# How a small binder sits on a thioredoxin-domain protein, mutation by mutation

The target is a thioredoxin domain-containing protein from Pseudomonas, and the sequence below may be only one domain of it. The binder is an 88-residue minibinder. Everything here, structures and outcomes alike, is computed rather than measured: the rankings come from a model scoring its own predicted interfaces, and nobody knows yet whether any of these designs really binds.

Target sequence: MGLANTVIDHPDEYWSLVNQHPLVFVLFVSEYCEACLGANKRFENIAANHTESVKSMVLDTRQTPKIEALGDIGTPTLMVYQNGKEAGKFLGIGFPEDQEEYLAGIFAHFVNGAPLPELPAYLLL

Starting binder sequence: MLERLYKLKDKSKEIGGAIRTEVEVDGDQISIYIREGKNGKLQVMLINYTYDSSDLFEVDENTMEKIYNFISEDKLEKILDKIEKALQ

Structure prediction before any mutation:
Amino acid sequence: MGLANTVIDHPDEYWSLVNQHPLVFVLFVSEYCEACLGANKRFENIAANHTESVKSMVLDTRQTPKIEALGDIGTPTLMVYQNGKEAGKFLGIGFPEDQEEYLAGIFAHFVNGAPLPELPAYLLL
Amino acid sequence: MLERLYKLKDKSKEIGGAIRTEVEVDGDQISIYIREGKNGKLQVMLINYTYDSSDLFEVDENTMEKIYNFISEDKLEKILDKIEKALQ
């Protein structure tokens, strides 16, 4: 129906899911977030290649109870947890045409030890 | 403001990718990415590390004010001043 593939009703459910698996990826999205359109599908397609290693979720910030430790989290944001602890926080996941490669690189980093990817850009300052 | 962003979009096309600038503005740690999208439109992505926020905008005369919901006009002005000085 919306962009999310997982709905939680209480912050304790979030932490339970994060603590139940060695490696958890959570993509936060919103239907009013222009950059989020299509991002959920790209993320899910990549995550499908890693189901044996990674628990993945897409949560909509408007359908998710406030999780105090995260504050007012913006969208899109990818959170990565390893053994129940924050291992990555990716604010923004790039322009749509860069997202698939960037997300795949993040999965490869945490699953296979590949170098952490960077978004393509000319750094001016 | 919009004309300045369009000039930077044109510059990003010359470079073949997004222009990225990392700056501190009024205590906020900010990255801005400016590029021409595949549809030829001006795209701007902003990340504010101080508040763990980000947003992406397709920008024209009808949508320019949406950026101001994310970042004040004064802060954006200061960012563009720094970018343009660096390009001189």
């Amino acid at each position: 129906m919306g962009l999310a593939n997982t709905v939680i009703d209480h912050p304790d459910e979030y932490w339970s899911l994060v603590n139940q698996h060695p490696l958890v990826f959570v993509l936060f999205v919103s239907e009013y977030c222009e950059a989020c359109l299509g991002a959920n599908k790209r993320f899910e397609n990549i995550a499908a290649n890693h189901t044996e290693s990674v628990k993945s979720m897409v949560l909509d910030t408007r359908q998710t109870p406030k999780i105090e430790a995260l504050g007012d989290i913006g969208t899109p944001t990818l959170m990565v947890y390893q053994n129940g602890k924050e291992a990555g926080k990716f604010l923004g996941i790039g322009f749509p045409e860069d997202q698939e490669e960037y997300l795949a690189g993040i999965f490869a980093h945490f699953v296979n030890g590949a170098p952490l990817p960077e978004l393509p850009a000319y750094l001016l300052l | 403001m919009l004309e300045r962003l369009y000039k930077l979009k044109d510059k990003s096309k010359e470079i073949g990718g997004a222009i990225r600038t990392e700056v501190e503005v009024d205590g906020d740690q900010i990255s801005i990415y400016i590029r021409e999208g595949k549809n030829g439109k001006l795209q701007v992505m902003l990340i504010n590390y101080t508040y763990d926020s980000s947003d992406l905008f397709e920008v024209d005369e009808n949508t320019m004010e949406k950026i101001y919901n994310f970042i004040s006009e004064d802060k954006l002005e200061k960012i563009l001043d720094k970018i343009e000085k660096a390009l001189q």

The target's Cys33 to Cys36 stretch has the Cys-X-X-Cys pattern typical of thioredoxin-type redox sites, and the binder sits beside it. In the starting pose, the binder's first strand runs along the target's tail, with Arg20 pairing backbone to backbone with target Tyr122 and Leu124. Tyr33, Arg35 and Met45 gather around the target's Phe95, and Arg35 also forms salt bridges with target Glu97 and Asp98. Farther along, Tyr49 and Asp52 reach target Leu91 and Lys89, while Ala86 and Leu87 on the last helix cover target Leu124.

Each candidate below is built on the incumbent, meaning the best design so far. All of them carry more than one mutation, so an outcome belongs to the set.

## The Phe95 pocket and the target's tail

The first candidate combines Met45Gln and Ile83Lys. In the starting design, Met45 lies against target Gly94 and Phe95, and Ile83, on the last helix, only grazes target Leu124. For Met45Gln with Ile83Lys, the model expects binding to fall, and by a lot, so the starting design remains the incumbent. It can't place the variant with any confidence, which leaves no new contacts to read. A likely reason is that both mutations put polar or charged groups where the neighbors are largely hydrophobic.

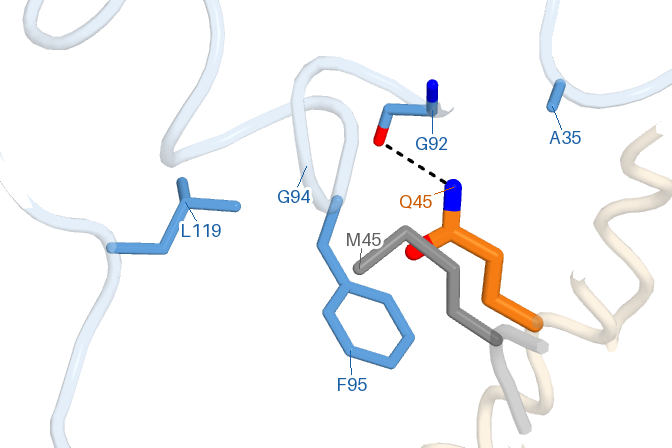
Met45Gln in close-up, with the old side chain in gray, the new one in orange and target residues Ala35, Gly92, Gly94, Phe95 and Leu119 in blue. These views use one predicted model apiece and draw its polar contacts as dashes; the description keeps to bonds found in a majority of the models.

Next come Arg20Ser and Asp28Glu. Arg20 covers target Ala121 and Leu123 as well as pairing through its backbone, while Asp28 has no steady contact with the target. Arg20Ser plus Asp28Glu vs. the incumbent, on predicted binding: a plain advantage to the variant, which becomes the new incumbent. Ser20 keeps both backbone pairings but gives up the side-chain packing, and the side chain of neighboring Thr21 now hydrogen-bonds to the backbone of target Leu124. Perhaps a long charged side chain was a poor fit beside Ala121 and Leu123.

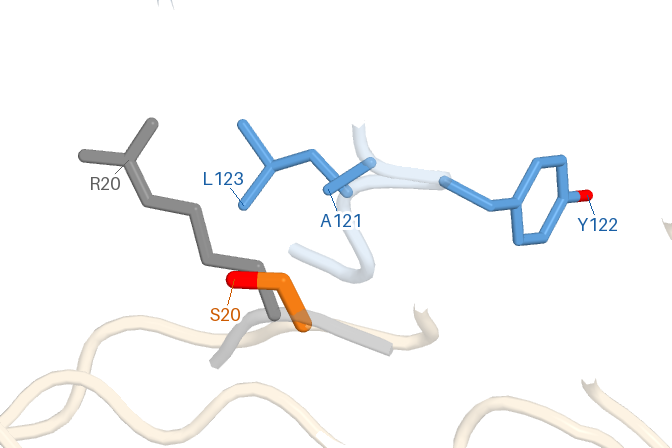
Arg20Ser in close-up, with target residues Ala121, Tyr122 and Leu123.

Gly17Lys and Asp55Arg are the next pair. Neither Gly17, in the loop before the first strand, nor Asp55, on the fourth strand, holds a steady contact in the incumbent. What the pair produces, where the target is concerned, is much weaker predicted binding, so the incumbent stays. Yet both new side chains find partners: Lys17 lies on target Ala121, and Arg55 forms a salt bridge with target Glu34. The pose also shifts, costing Ile19 its contact with target Leu124 and Asp52 its backbone pairing with target Gly74. The contacts alone don't explain so large a drop.

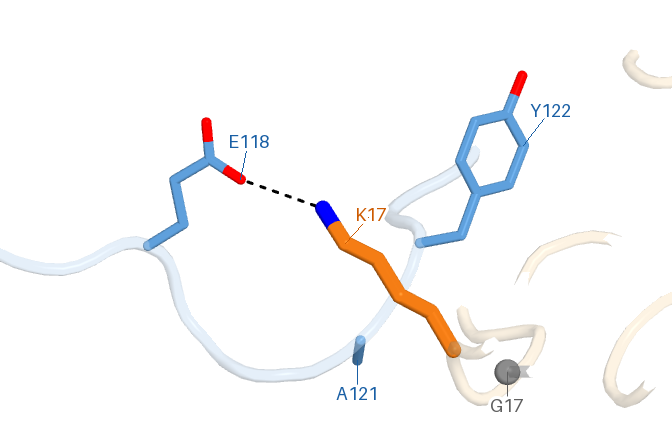
Gly17Lys in close-up, with target residues Glu118, Ala121 and Tyr122.

Gly17Lys returns in the next candidate, this time with Ser53Val and Leu56Ile. Gly17 and Ser53 still have no steady contact, and Leu56 packs against target Phe95. Here's what the trio does to this binder, according to the model: it raises affinity, plainly enough to make this the new incumbent. Lys17 now lies along target Ala121 and Tyr122, Ile56 touches Ala35 as well as Phe95, and Val53 just brushes Gly74. Lys17 may help because glycine has no side chain to offer there, but the previous candidate shows that this mutation isn't enough in every context.

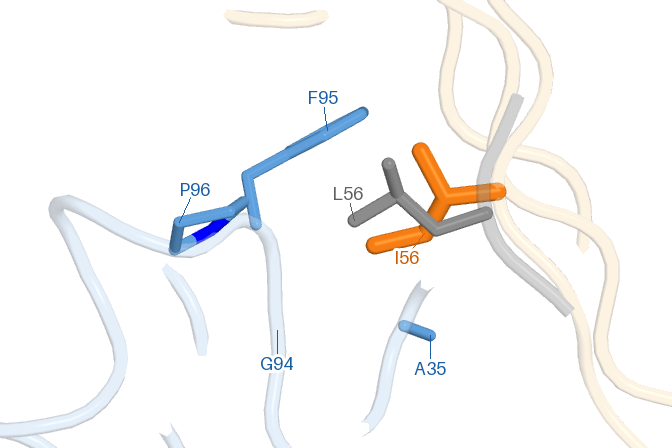
Leu56Ile in close-up, with target residues Ala35, Gly94, Phe95 and Pro96.

The candidate after that carries Lys17Tyr, Tyr33Leu and Val44Arg. Lys17 has the contacts just described, Tyr33 nestles among target Phe95, Leu119 and Ala121, and Val44 merely skims Phe95. What happens to predicted binding with these three is that it goes down sharply, and the incumbent stands. The model finds no placement it trusts, so there is no new interface to describe. Losing the aromatic ring of Tyr33 beside Phe95 is one plausible contributor.

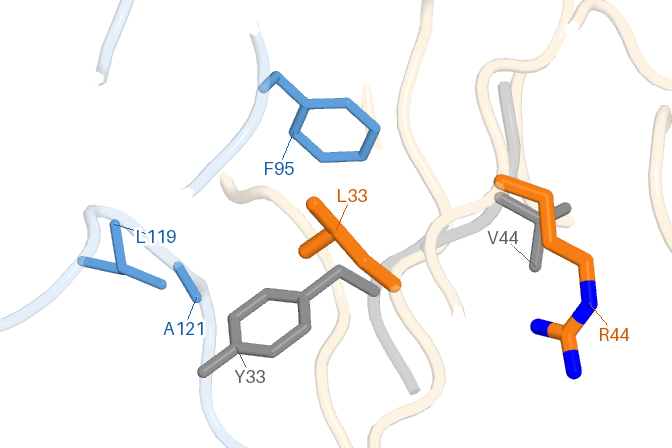
Tyr33Leu and Val44Arg in close-up, the variant laid onto the earlier design's pose, with target residues Phe95, Leu119 and Ala121.

## The Gly74 and Gly92 loops and the Glu34 helix end

Now Tyr49Phe, Asp55Arg and Lys82Tyr. Tyr49 leans on target Leu91, Asp55 barely meets target Ala35, and the Lys82 side chain hydrogen-bonds to the backbone of target Leu125. With this trio, the model expects binding to rise, a plain gain, and the candidate becomes the incumbent. The pose shifts: Phe49 pairs through its backbone with target Gly74 and packs on Gly74, Leu91 and Gly92. Arg55 forms a salt bridge with Glu34, Tyr82 keeps its hydrogen bond while adding packing on Leu125, and Lys17 gains a salt bridge with Glu118. Swapping a negative charge for a positive one near Glu34 is a sensible partial reason, though Arg55 made the same bridge in a losing candidate earlier.

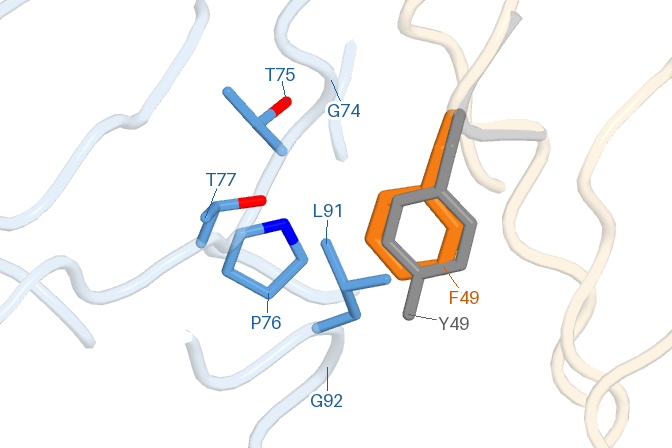
Tyr49Phe in close-up, the old binder laid onto the new pose, with target residues Gly74, Thr75, Pro76, Thr77, Leu91 and Gly92.

Gln43Phe and Ser54Pro follow. Gln43 only grazes target Phe95. Ser54 is busier: it pairs through its backbone with target Tyr32 and Glu34, packs on Cys33, and hydrogen-bonds through its side chain to the backbone of Glu34 and Ala35. Gln43Phe plus Ser54Pro vs. the incumbent, on predicted binding: a large advantage to the incumbent, which is kept. Phe43 does pack on Phe95, but the pose moves and Pro54 ends up against Gly74, Thr75, Leu91 and Gly92, with none of the old hydrogen bonds. Proline has neither a backbone N-H nor a hydroxyl, which probably matters here.

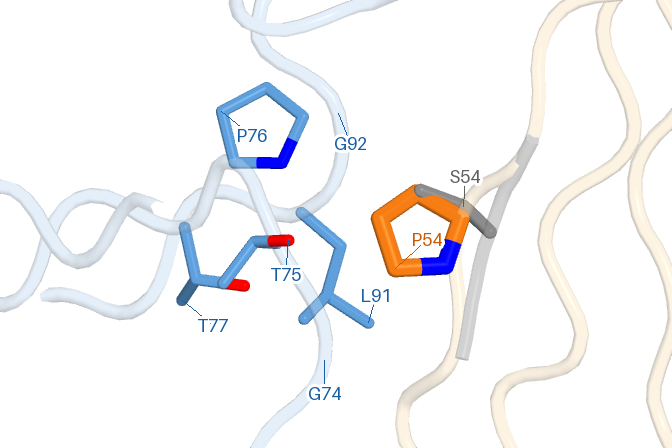
Ser54Pro in close-up, the old binder laid onto the new pose, with target residues Gly74, Thr75, Pro76, Thr77, Leu91 and Gly92.

Another candidate tries two tryptophans, Phe49Trp and Ile56Trp. Phe49 has the Gly74, Leu91 and Gly92 contacts described above. Ile56 packs on target Glu34 and Pro96, and its backbone hydrogen-bonds to Glu34. What the two tryptophans produce, where the target is concerned, is far weaker predicted binding, and the incumbent is unchanged. Trp49 keeps only Leu91, while Trp56 trades Glu34 for Phe95. Elsewhere, Lys17 loses its salt bridge with Glu118. The extra bulk may simply be too much for these spots.

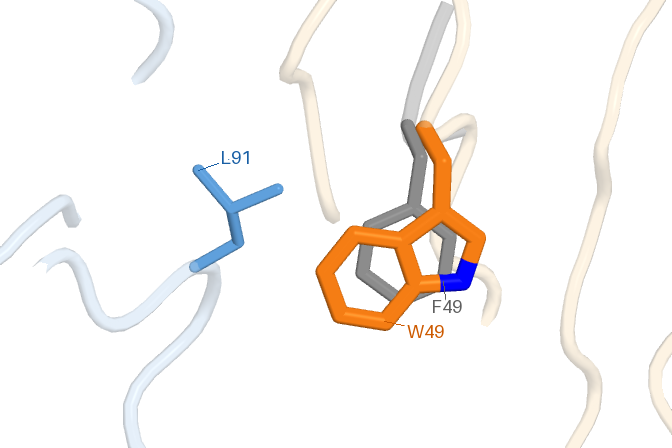
Phe49Trp in close-up, the old binder laid onto the new pose, with target residue Leu91.

Lys17Tyr comes back, now with Ile56Val. In the incumbent, Lys17 bridges to target Glu118 and packs on Ala121 and Tyr122, and Ile56 is as just described. Here's what this pair does to the binder, by the model's estimate: it lowers affinity a great deal, so the incumbent holds its place. Again there is no placement firm enough to interpret. Tyrosine can't supply the positive charge that faces Glu118, which may be part of the problem.

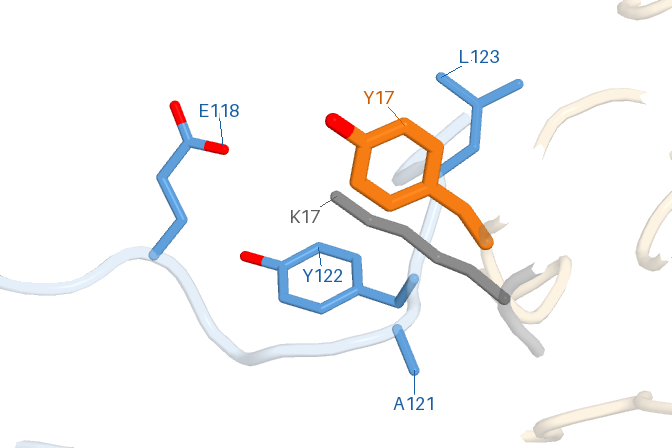
Lys17Tyr in close-up, with target residues Glu118, Ala121, Tyr122 and Leu123.

## The first strand, the Asp52 network and the last helix

Next are Ser20Thr, Met45Val and Val53Ile. Ser20 pairs through its backbone with target Tyr122 and Leu124 and packs on Leu123; Met45 packs on Ala35, Gly94 and Phe95; Val53 just touches Tyr32 and Arg62. What happens to predicted binding with this set is that it goes down, steeply, and the incumbent survives. Thr20 now pairs with Leu123 and Leu125 instead, Val45 keeps only Phe95, and the Lys17 bridge to Glu118 is gone. The shorter Val45 probably covers less of the pocket.

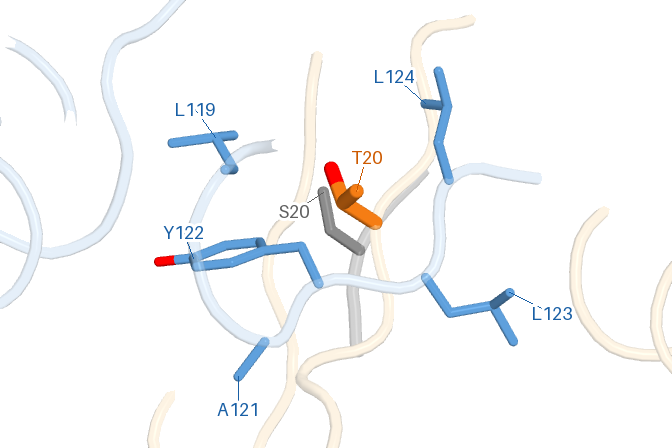
Ser20Thr in close-up, with target residues Leu119, Ala121, Tyr122, Leu123 and Leu124.

A related candidate carries Lys17Ala, Ser20Met and Val53Tyr, at positions whose incumbent contacts are already familiar. For this trio, the model expects binding to fall substantially, and the incumbent remains. Ala17 still sits on target Ala121 and Tyr122 but has no charge for Glu118, a likely cost. Met20 packs on Tyr122 and Leu124, with its backbone paired to Leu123 and Leu125, and Tyr53 hardly reaches Tyr32.

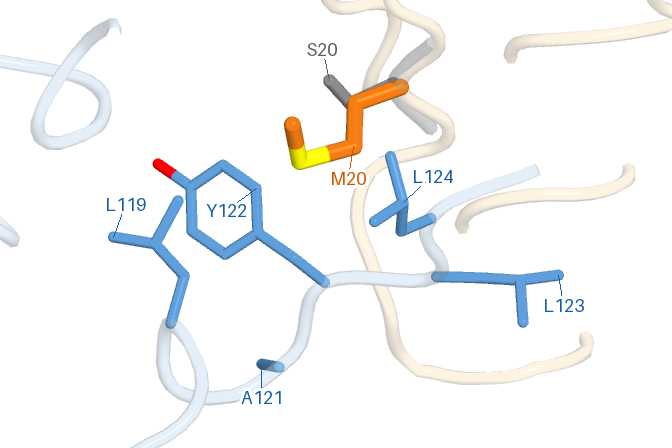
Ser20Met in close-up, with target residues Leu119, Ala121, Tyr122, Leu123 and Leu124.

Then Arg35Tyr and Leu87Tyr. Arg35 packs on target Phe95 and forms salt bridges with Glu97 and Asp98; Leu87 covers Tyr122 and Leu124. Arg35Tyr plus Leu87Tyr vs. the incumbent, on predicted binding: a wide advantage to the incumbent, which carries on. Tyr35 still packs on Phe95, and Tyr87 touches Tyr122 and Leu125, but Lys17 loses its packing on Ala121 and Tyr122. Tyr35 has no positive charge to offer the two acids, and that is the most obvious loss.

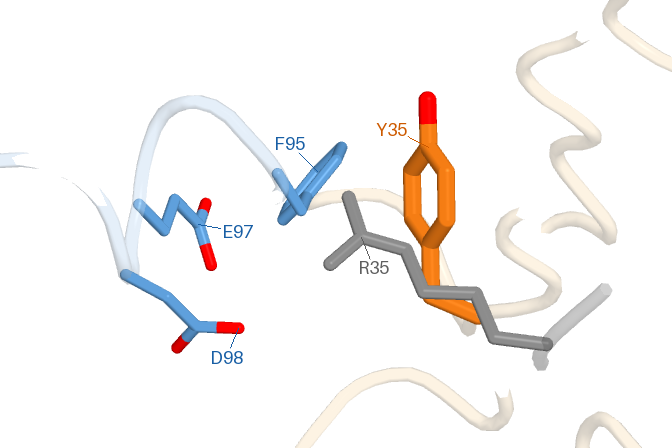
Arg35Tyr in close-up, with target residues Phe95, Glu97 and Asp98.

Asp52Trp and Ile83Phe come next. Asp52 is the incumbent's best-connected residue: it has a salt bridge with target Arg62, side-chain hydrogen bonds to Thr61, Thr75 and the backbone of Thr75, a hydrogen bond from its own backbone to Arg62, and packing on Gly74 and Thr75. Ile83 packs on Leu124. What these mutations produce, where the target is concerned, is much weaker predicted binding, leaving the incumbent in place. Trp52 packs on Thr61, Arg62 and Gly74 and hydrogen-bonds to Ser30 and Ile73, while Phe83 stays on Leu124. The new contacts probably don't make up for the lost negative charge opposite Arg62.

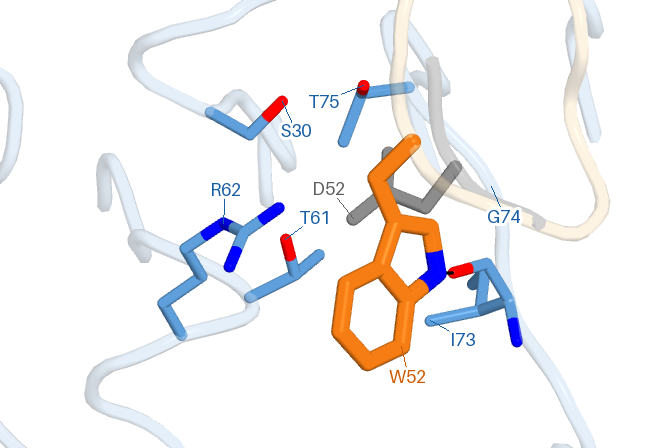
Asp52Trp in close-up, with target residues Ser30, Thr61, Arg62, Ile73, Gly74 and Thr75.

The next candidate pairs Phe49His with a second appearance of Ile56Trp. Phe49 and Ile56 start from the same contacts as before. Here's what the pair does to this binder in the model's view: it lowers affinity markedly, so the incumbent is kept. The pose shifts, His49 scarcely meets target Leu91, and Trp56 spreads over Ala35, Phe95 and Pro96. Histidine is more polar than phenylalanine, which may suit the Leu91 side poorly.

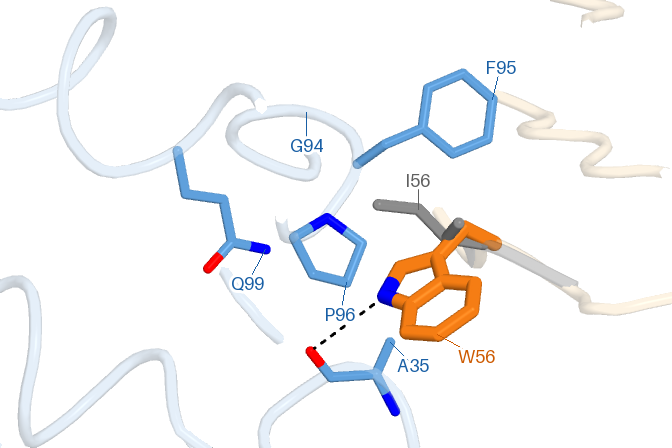
Ile56Trp in close-up, the old binder laid onto the new pose, with target residues Ala35, Gly94, Phe95, Pro96 and Gln99.

A gentler-looking set is Phe49Tyr, Arg55Lys and Ile56Leu. Arg55 packs on target Glu34 and bridges to it; the other two are as above. What happens to predicted binding with these three is that it goes down by a wide margin, and the incumbent stays. Lys55 and Leu56 keep their old contacts. Tyr49 hydrogen-bonds through its side chain to the backbone of Gly92 but loses the backbone pairing with Gly74, and Asp52 loses its bridge to Arg62. Those losses fit the direction of the result, though hardly its size.

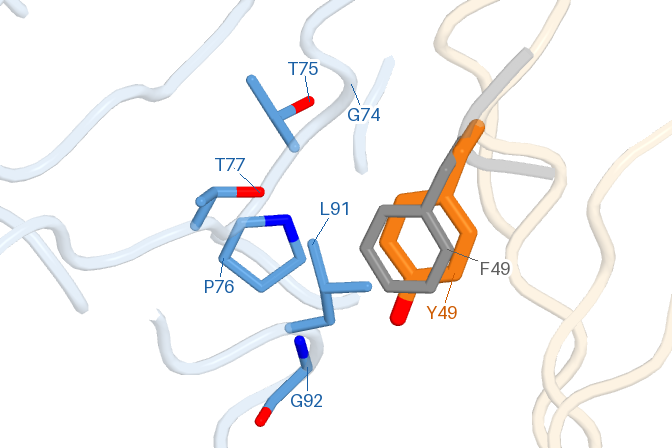
Phe49Tyr in close-up, with target residues Gly74, Thr75, Pro76, Thr77, Leu91 and Gly92.

Ser20Val, Ile83Arg and Ala86His work on the tail contacts. Ser20 has its two backbone pairings, and both Ile83 and Ala86 pack on target Leu124. With this set, the model expects binding to fall heavily, so the incumbent is retained. Val20 packs on Ala121 and Leu123 but pairs only with Tyr122. Arg83 still lies on Leu124, His86 barely reaches Leu125, and Thr21 loses Leu124 altogether. Polar and charged groups around Leu124 are a reasonable suspect.

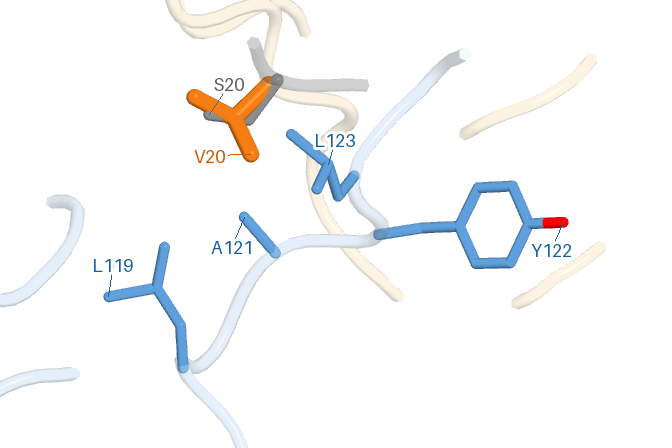
Ser20Val in close-up, with target residues Leu119, Ala121, Tyr122 and Leu123.

Ser20Asp and Asp52Phe take one negative charge away from the fourth strand and put one on the first. Ser20 and Asp52 have the contacts already given. Ser20Asp plus Asp52Phe vs. the incumbent, on predicted binding: a very clear advantage to the incumbent, which stays. No dependable placement emerges, so the contacts can't be compared. Phenylalanine can't replace the charge that Asp52 offers Arg62, and this is probably one cause.

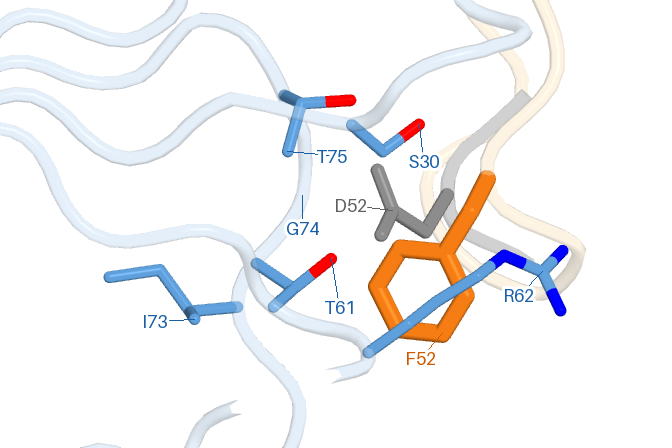
Asp52Phe in close-up, with target residues Ser30, Thr61, Arg62, Ile73, Gly74 and Thr75.

Ser20Asp appears again with Ala18Ser and Glu22Leu. Ala18 packs on target Phe95 and pairs through its backbone with Tyr122, while Glu22 only skims Leu91, Leu123 and Leu124. What this trio produces, where the target is concerned, is far weaker predicted binding, and the incumbent is untouched. Leu22 gains packing on Leu91 and Tyr122 and backbone pairing with Ala121 and Leu123. Asp20, however, moves to Pro120 and loses its pairings, and Lys17 loses Ala121 and Tyr122. A charge at position 20 probably sits badly in such hydrophobic surroundings.

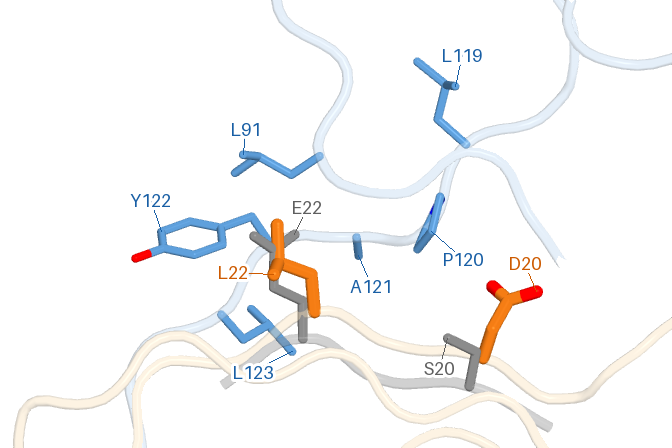
Glu22Leu and Ser20Asp in close-up, with target residues Leu91, Leu119, Pro120, Ala121, Tyr122 and Leu123.

Last, Met45Val returns with Ile47Phe. Met45 packs on target Ala35, Gly94 and Phe95, and Ile47 on Ala35 and Pro76. Here's what the pair does to this binder, as modelled: it lowers affinity strongly, so the incumbent is final. Phe47 keeps both its contacts, but Val45 again holds only Phe95, and the Lys17 bridge to Glu118 disappears. Valine's shorter side chain is the likeliest weak point.

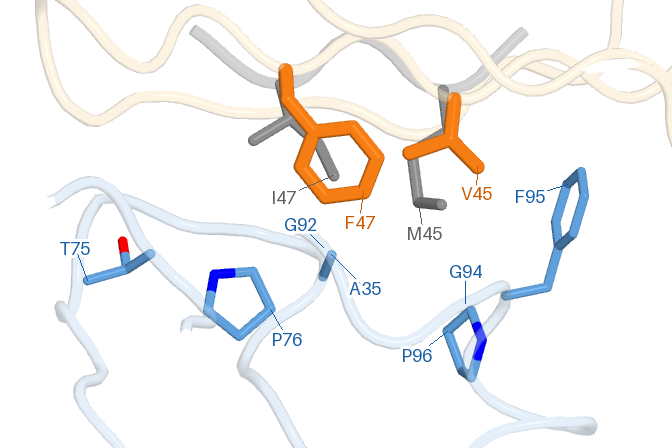
Ile47Phe and Met45Val in close-up, with target residues Ala35, Thr75, Pro76, Gly92, Gly94, Phe95 and Pro96.

The best design overall is therefore the one that brought in Tyr49Phe, Asp55Arg and Lys82Tyr, on top of Gly17Lys, Arg20Ser, Asp28Glu, Ser53Val and Leu56Ile. It is predicted to bind far more strongly than the starting design.

Final binder sequence: MLERLYKLKDKSKEIGKAISTEVEVDGEQISIYIREGKNGKLQVMLINFTYDVSRIFEVDENTMEKIYNFISEDKLEKILDYIEKALQ

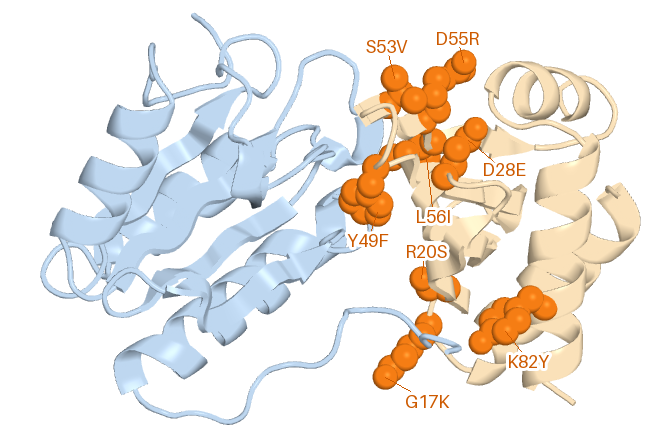
The whole final complex, with the target in pale blue, the binder in pale orange and the side chains that differ from the start as orange spheres.

## What this target wants from a binder

The predictions favor a hydrophobic center flanked by well-placed charges. Around target Phe95, they favor Tyr33 and a long, flexible Met45; candidates with Gln or Val at 45 all lose. Arg35 suits the acids Glu97 and Asp98, Lys17 suits Glu118, and Asp52 suits Arg62. Every candidate that removes one of these charges from the incumbent falls far behind, always with other mutations present.

Along the target's tail, the predictions favor a small Ser20 with its backbone paired to Tyr122 and Leu124. Thr, Met, Val and Asp there all appear in losing sets. On the last helix, they favor keeping Ile83, Ala86 and Leu87 against Leu124, and Tyr82 on Leu125.

Near the Gly74 and Gly92 loops, Phe49 is favored over Trp, His and Tyr, and at position 56 Ile is favored over Trp, Val and Leu. Ser54 should keep its hydrogen bonds, so proline is best avoided. Arg55 suits Glu34, but it has also appeared in a losing set, so that bridge isn't enough by itself.

No mutation here was tried alone, so treat each of these preferences as a lead to test one change at a time.